The target was septation protein SpoVG from Ruminococcus gnavus, and its site was a surface of strands and adjoining loops. No experimental data stood behind the structures or binding outcomes described here; all were predictions.

Target sequence: MNQEIRKEIIKDLELPEIVVQSMSLFPVQPKKTVSIVGIATVEVCGLTIKGVTVKQGQDGLFCNLPQYYSEKDGYRDVVRPTSKRIREAISEAVLQEYKVQKNRRWKT

Starting 68-residue minibinder: GPPSREELRRQFERVMRRLESAIERGAPDETMEAMQEGLDLYDALGEQVEVAIIFLRLLEQWEAKLRQ

Here is the predicted structure of the unmutated complex.
Amino acid sequence: MNQEIRKEIIKDLELPEIVVQSMSLFPVQPKKTVSIVGIATVEVCGLTIKGVTVKQGQDGLFCNLPQYYSEKDGYRDVVRPTSKRIREAISEAVLQEYKVQKNRRWKT
Amino acid sequence: GPPSREELRRQFERVMRRLESAIERGAPDETMEAMQEGLDLYDALGEQVEVAIIFLRLLEQWEAKLRQ
């Protein structure tokens, strides 16, 4: 196995620890087919990422990482994961925490 | 015509001030109304991080109020 392939394998096996530090849920029902339902703060690699959103789409829940808007550039990423695997790990951790919090808070 | 982004941002700021006031006063119907209006404006503004952080702060205030 050459060195480039070995680097790819090692990169795919490494995941940083991901901690959902907080999750706030919107108490209102979305009126659209895609609506924000929660906002999380996530810790990754010793950094706190605020403004990670949970959205309810037509095909289920999904997670958006924070963006900002400027007239010059339109939407730009505030945070960009370095791999698809890390992006998916963050999304999965956030969505799992949303489901736990939703069941705990509004399960009366 | 449709409102400009600047007009939408001003509307959003007014709604957020109303939401904060309703939370402080413990007015649940006004809180829910302002929350829904804010969500509609947030969607129209394109769901940017600045708007999300404002909502996060107000949601945290509201959750703290509910624990009282």
């Amino acid at each position: 196995m050459n060195q480039e392939i070995r680097k790819e394998i090692i990169k795919d096996l490494e995941l940083p620890e991901i901690v959902v530090q907080s999750m706030s849920l919107f108490p209102v029902q979305p009126k659209k087919t895609v609506s924000i339902v929660g906002i999380a703060t996530v810790e990754v690699c010793g950094l706190t990422i605020k403004g990670v959103t949970v959205k309810q789409g037509q095909d289920g829940l999904f997670c958006n990482l924070p963006q900002y808007y400027s007239e010059k550039d339109g939407y730009r990423d505030v945070v960009r994961p370095t791999s698809k695997r890390i992006r998916e790990a963050i999304s999965e951790a956030v969505l799992q925490e949303y489901k736990v919090q939703k069941n705990r808070r509004w399960k009366t | 015509g449709p409102p400009s982004r600047e007009e939408l941002r001003r509307q959003f700021e007014r709604v957020m001030r109303r939401l904060e006031s309703a939370i402080e006063r413990g007015a649940p119907d006004e809180t829910m109304e302002a929350m829904q209006e804010g969500l509609d404006l947030y969607d129209a503004l394109g769901e940017q991080v600045e708007v999300a952080i404002i909502f996060l702060r107000l949601l945290e205030q509201w959750e703290a109020k509910l624990r009282q």

The target's strands presented Phe26, Ile36 and Ile39 near the polar Ser24, Thr53 and Lys55, with Gln67, Tyr69 and Tyr75 further along the site. The binder met them mainly through its second and third helices and the loop between. Each round was compared with the reference, the best design up to then.

In round 1, with serine in place of Glu47, the binder's engagement with the target was predicted to be impaired. This loop glutamate had formed a salt bridge with target Lys55. Serine, short and uncharged, only grazed that lysine, so losing the charge pair probably contributed.

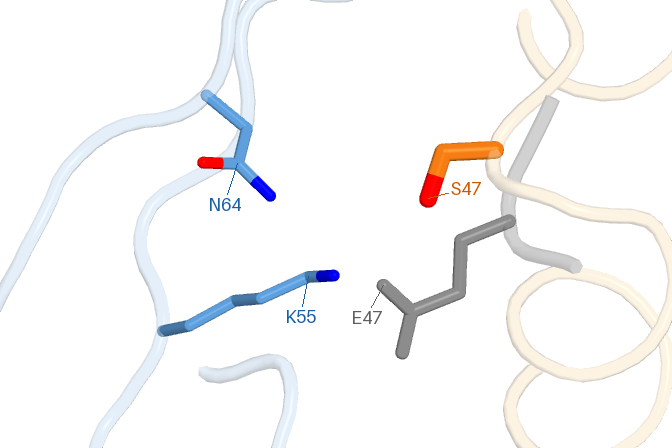
Serine in place of Glu47 near target Lys55 and Asn64, with the old side chain gray, the new one orange and target residues blue. These views use one predicted model apiece and draw its polar contacts as dashes; the text goes by what most predictions agree on, which may be fewer bonds.

The round 2 variant, with proline in place of Gly46, was predicted to bind far less avidly than the reference. The glycine backbone had hydrogen-bonded to target Tyr75, whereas the variant had no reliable pose. Proline restricts backbone geometry and lacks an amide hydrogen, either of which could have disturbed this loop.

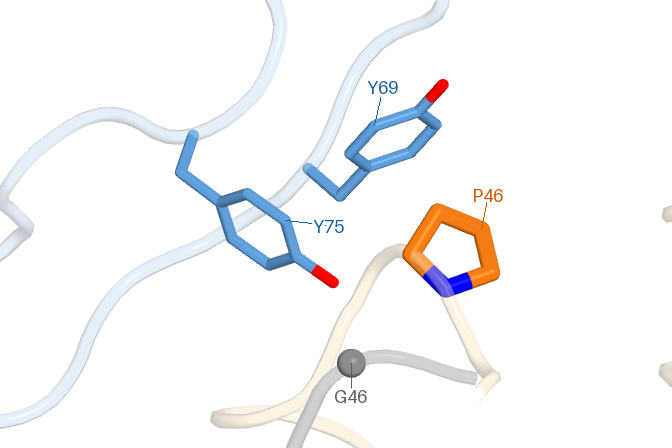
Proline in place of Gly46, laid onto the earlier design's pose, near target Tyr69 and Tyr75.

Round 3 assessed phenylalanine in place of Tyr42, and predicted binding was stronger than that of the reference. The tyrosine, in the second helix, had rested on target Ile36, while phenylalanine also reached Phe26, Ile39 and Thr53. The ring apparently settled more fully into this largely nonpolar patch. The variant became the reference.

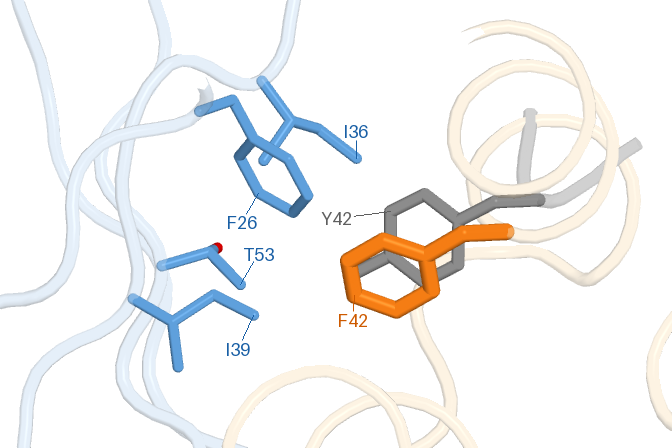
Phenylalanine in place of Tyr42 among target Phe26, Ile36, Ile39 and Thr53.

After round 4 put proline in place of Asp43 and isoleucine in place of Leu59, the binder was expected to bind far more loosely. Asp43 had paired with target Lys32, and Leu59 had lain against target Ser24 and Phe26. No dependable pose remained. Proline may have distorted the second helix, although neither substitution was tested alone.

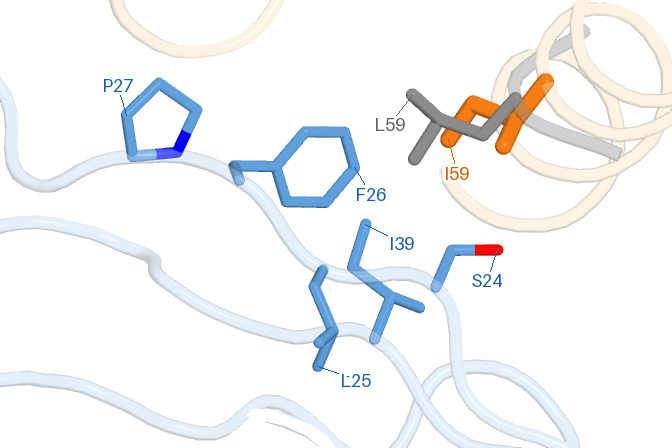
Isoleucine in place of Leu59 near target Ser24, Phe26 and Ile39.

With leucine in place of Met35 and arginine in place of Glu60 in round 5, engagement was expected to be greatly impaired. The arginine hydrogen-bonded to target Ser22, which the glutamate had scarcely reached. However, leucine did not keep the methionine's contact with target Pro27, and binder Trp62 also left that proline. The lost packing may have outweighed the new bond.

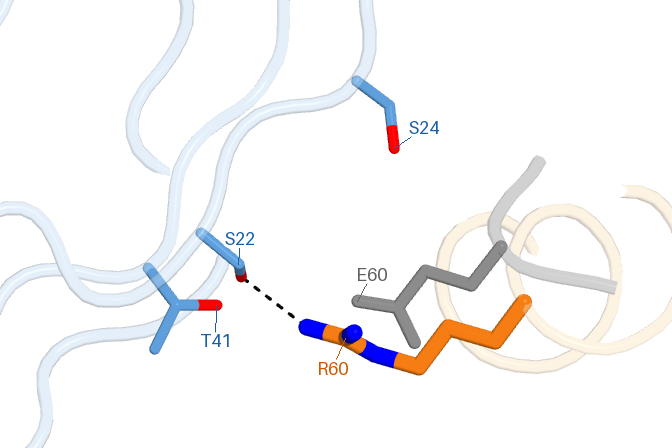
Arginine in place of Glu60 near target Ser22, Ser24 and Thr41.

The round 6 variant, with leucine in place of Gln36 and tyrosine in place of Leu39, was predicted to bind much less avidly. Binder position 36 lost its contact with target Val28. The tyrosine kept the leucine's target partners, Phe26 and Ile36, and added Gln29, Lys32 and hydrogen bonds. Yet the binder's packing on target Pro27 disappeared, suggesting that the bulkier ring might have displaced the helix.

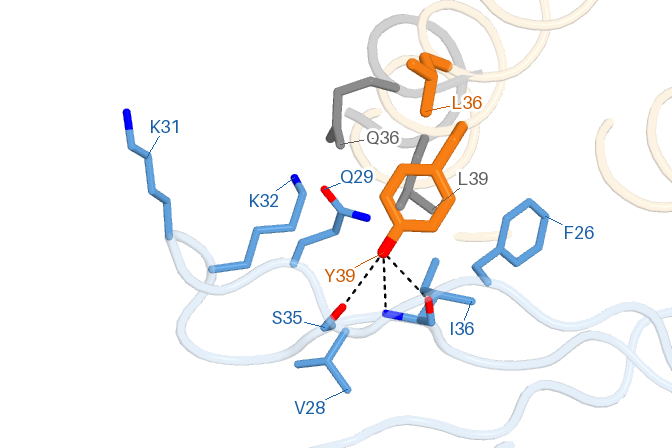
Leucine in place of Gln36 and tyrosine in place of Leu39 near target Phe26, Val28, Lys32 and Ile36.

Round 7 assessed alanine in place of Leu45, and computed binding was far weaker. Leu45, at the end of the second helix, had hydrogen-bonded to target Tyr75 through its backbone. Alanine could in principle do the same, yet no credible pose emerged. The leucine side chain may have supported the binder's local structure.

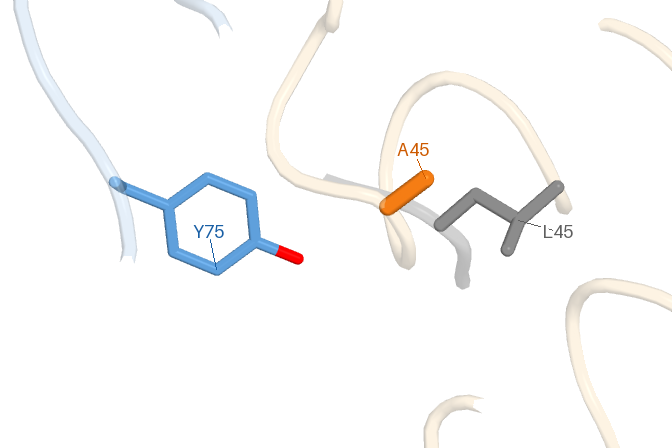
Alanine in place of Leu45 beside target Tyr75.

After round 8 put tyrosine in place of Arg5 and aspartate in place of Phe42, the binder was predicted to bind much more loosely and could not be placed reliably. Arg5, in the first helix, had contacted target Tyr69 and Tyr75. Aspartate brought a charge to the nonpolar patch that the phenylalanine had covered, a plausible cause that this pair could not isolate.

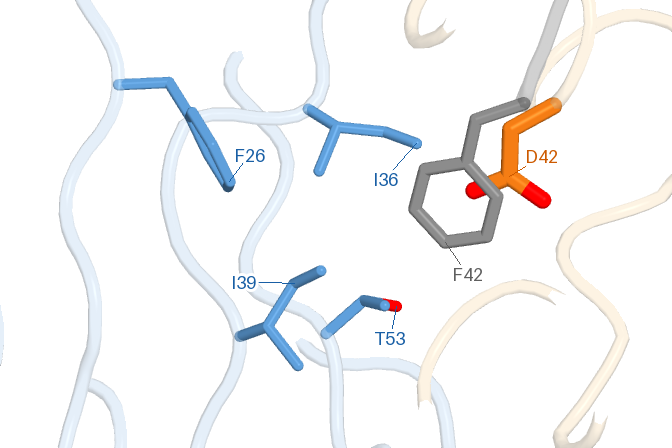
Aspartate in place of Phe42 facing target Phe26, Ile36, Ile39 and Thr53.

With phenylalanine in place of Leu45 in round 9, engagement was predicted to be impaired. The backbone bond to target Tyr75 survived, but binder Glu47 no longer packed against target Lys55. Together with the alanine result, this suggested that leucine's size and shape suited the position.

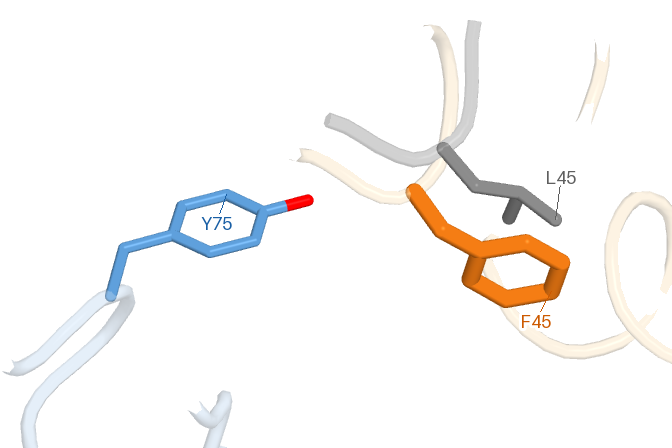
Phenylalanine in place of Leu45 beside target Tyr75.

The round 10 variant, with asparagine in place of Leu59, was expected to bind less avidly. From the third helix, asparagine hydrogen-bonded to target Ser24 but gave up the leucine's contact with target Phe26. A polar bond was apparently a poor exchange for covering that ring.

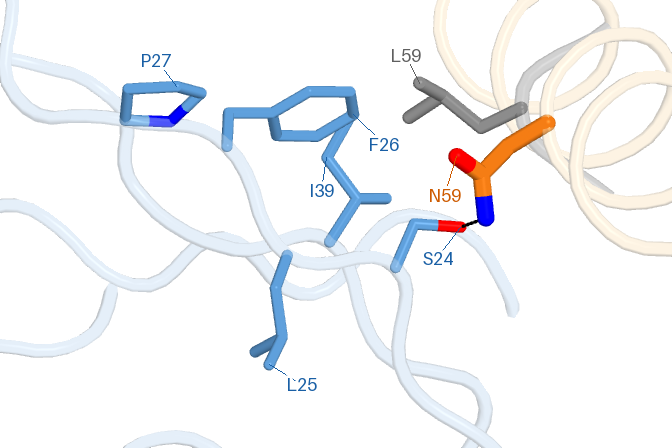
Asparagine in place of Leu59 near target Ser24, Phe26 and Ile39.

Round 11 assessed tyrosine in place of Gly46, and modelled binding was weaker. The new ring lay against target Tyr75, but the hydrogen bonds to that residue from the position 46 backbone and binder Arg5 were lost. Given the proline result, the loop probably depended on glycine's conformational freedom.

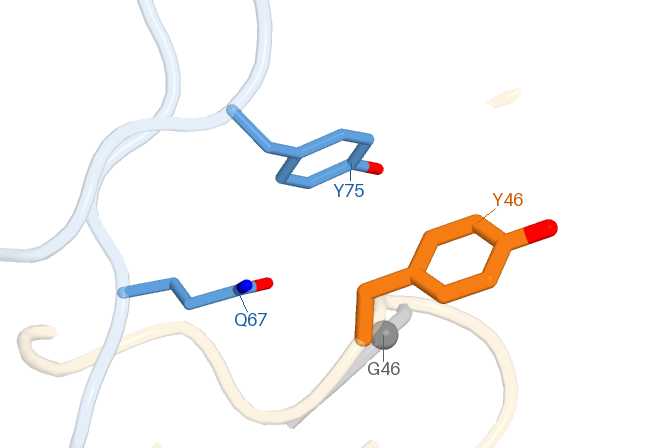
Tyrosine in place of Gly46 near target Gln67 and Tyr75.

After round 12 put isoleucine in place of Met35 and arginine in place of Glu63, the binder was predicted to bind more tightly. Position 35 moved its packing from target Pro27 to Phe26, and the arginine hydrogen-bonded to target Ser24, which the glutamate had only brushed. Binder Asp40 and Asp43 also gained salt bridges to target Lys32 and Lys55, respectively. The individual contributions were unresolved, and both substitutions were carried forward.

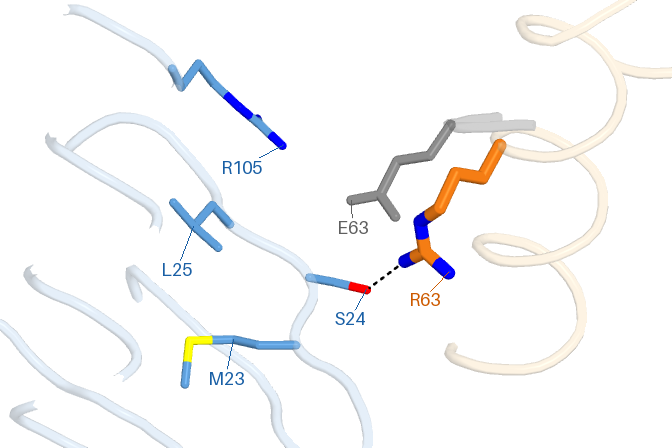
Arginine in place of Glu63 near target Ser24, Leu25 and Arg105.

With leucine in place of Val49 in round 13, engagement was expected to be enhanced. At the start of the third helix, leucine kept the valine's packing on target Pro66 and Val78 and its backbone bond to target Gln67. It also reached target Lys50, so the longer side chain probably filled this space better. The variant became the reference.

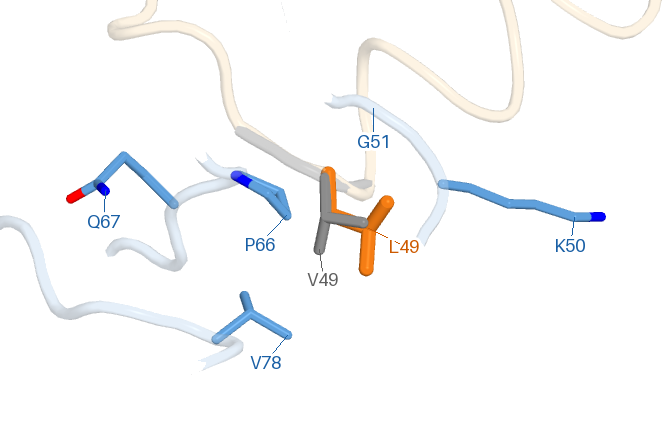
Leucine in place of Val49 among target Lys50, Pro66, Gln67 and Val78.

The round 14 variant, with alanine in place of Leu39 and aspartate in place of Glu47, was predicted to bind far less avidly. Alanine still touched target Phe26 but no longer Ile36. Aspartate retained the bonds to target Lys55, Asn64 and Gln67, but lost the glutamate's packing and its hydrogen bond to target Thr53. Either shortened side chain could have been responsible.

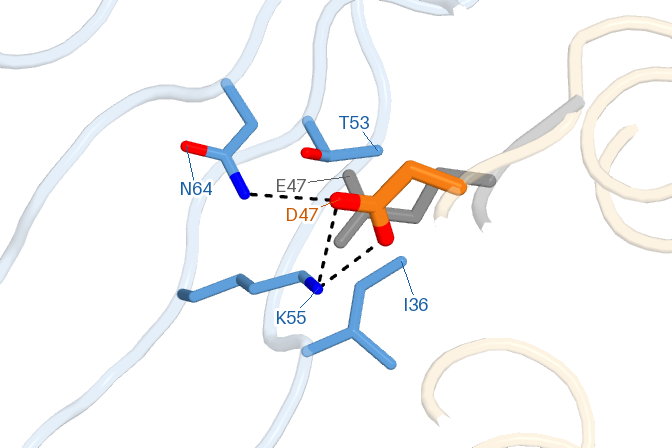
Aspartate in place of Glu47 near target Thr53, Lys55 and Asn64.

Round 15 assessed leucine in place of Ile35 and methionine in place of Leu39, and predicted binding was much weaker. Position 35 shifted from target Phe26 to Pro27 and Val28, while methionine added Val28 to the contacts of Leu39. Binder Phe42 lost target Ile39, and binder Asp43 lost target Lys32 and Ile36. The helix may have drifted toward the target's loop at the expense of the strands.

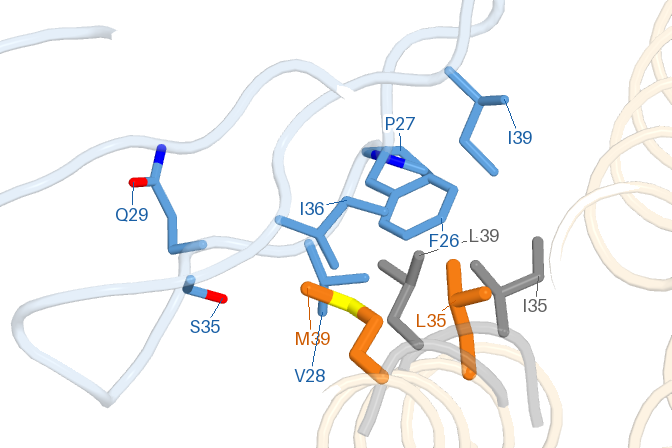
Leucine in place of Ile35 and methionine in place of Leu39 near target Phe26, Pro27, Val28 and Ile36.

After round 16 put tyrosine in place of Phe42 and glutamate in place of Arg63, the binder was expected to bind more tightly. Tyrosine kept the packing on target Ile36, Ile39 and Thr53, and glutamate kept the hydrogen bond to target Ser24. These similar contacts did not explain the gain. Both substitutions restored starting residues and were retained, showing that earlier preferences need not persist once other positions have changed.

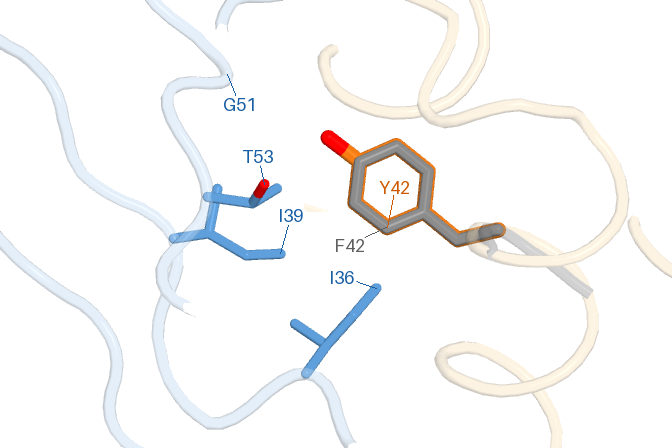
Tyrosine in place of Phe42 among target Ile36, Ile39 and Thr53.

The round 16 design was the best overall, with a confidently modelled interface and far stronger predicted binding than the start. It differed only by isoleucine in place of Met35 and leucine in place of Val49.

Final sequence: GPPSREELRRQFERVMRRLESAIERGAPDETMEAIQEGLDLYDALGEQLEVAIIFLRLLEQWEAKLRQ

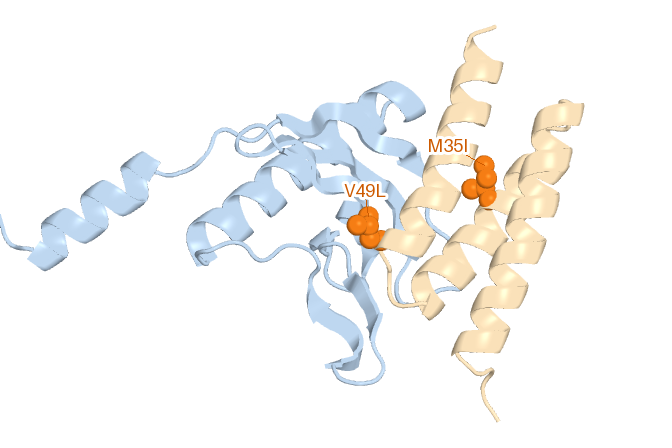
The final complex, with the target pale blue, the binder pale orange and side chains differing from the start as orange spheres.

Overall, the predictions favored nonpolar cover for target Phe26, Ile36 and Ile39, supplied by binder Ile35, Leu39, Leu59 and an aromatic ring at position 42. They favored leucine at binder position 49 against target Pro66 and Val78, and glutamate at 47, long enough to reach target Thr53 while pairing with Lys55. Binder Leu45 and Gly46 were preferred beside target Tyr75, while the polar edge accommodated aspartates facing the target's lysines and a hydrogen-bonding residue at binder position 63. The predictions argued against replacing Leu45 or Gly46, shortening Glu47 or making position 59 polar. On the weaker evidence of paired substitutions, they also disfavored leucine at 35, replacement of Leu39, aspartate at 42 and proline at 43.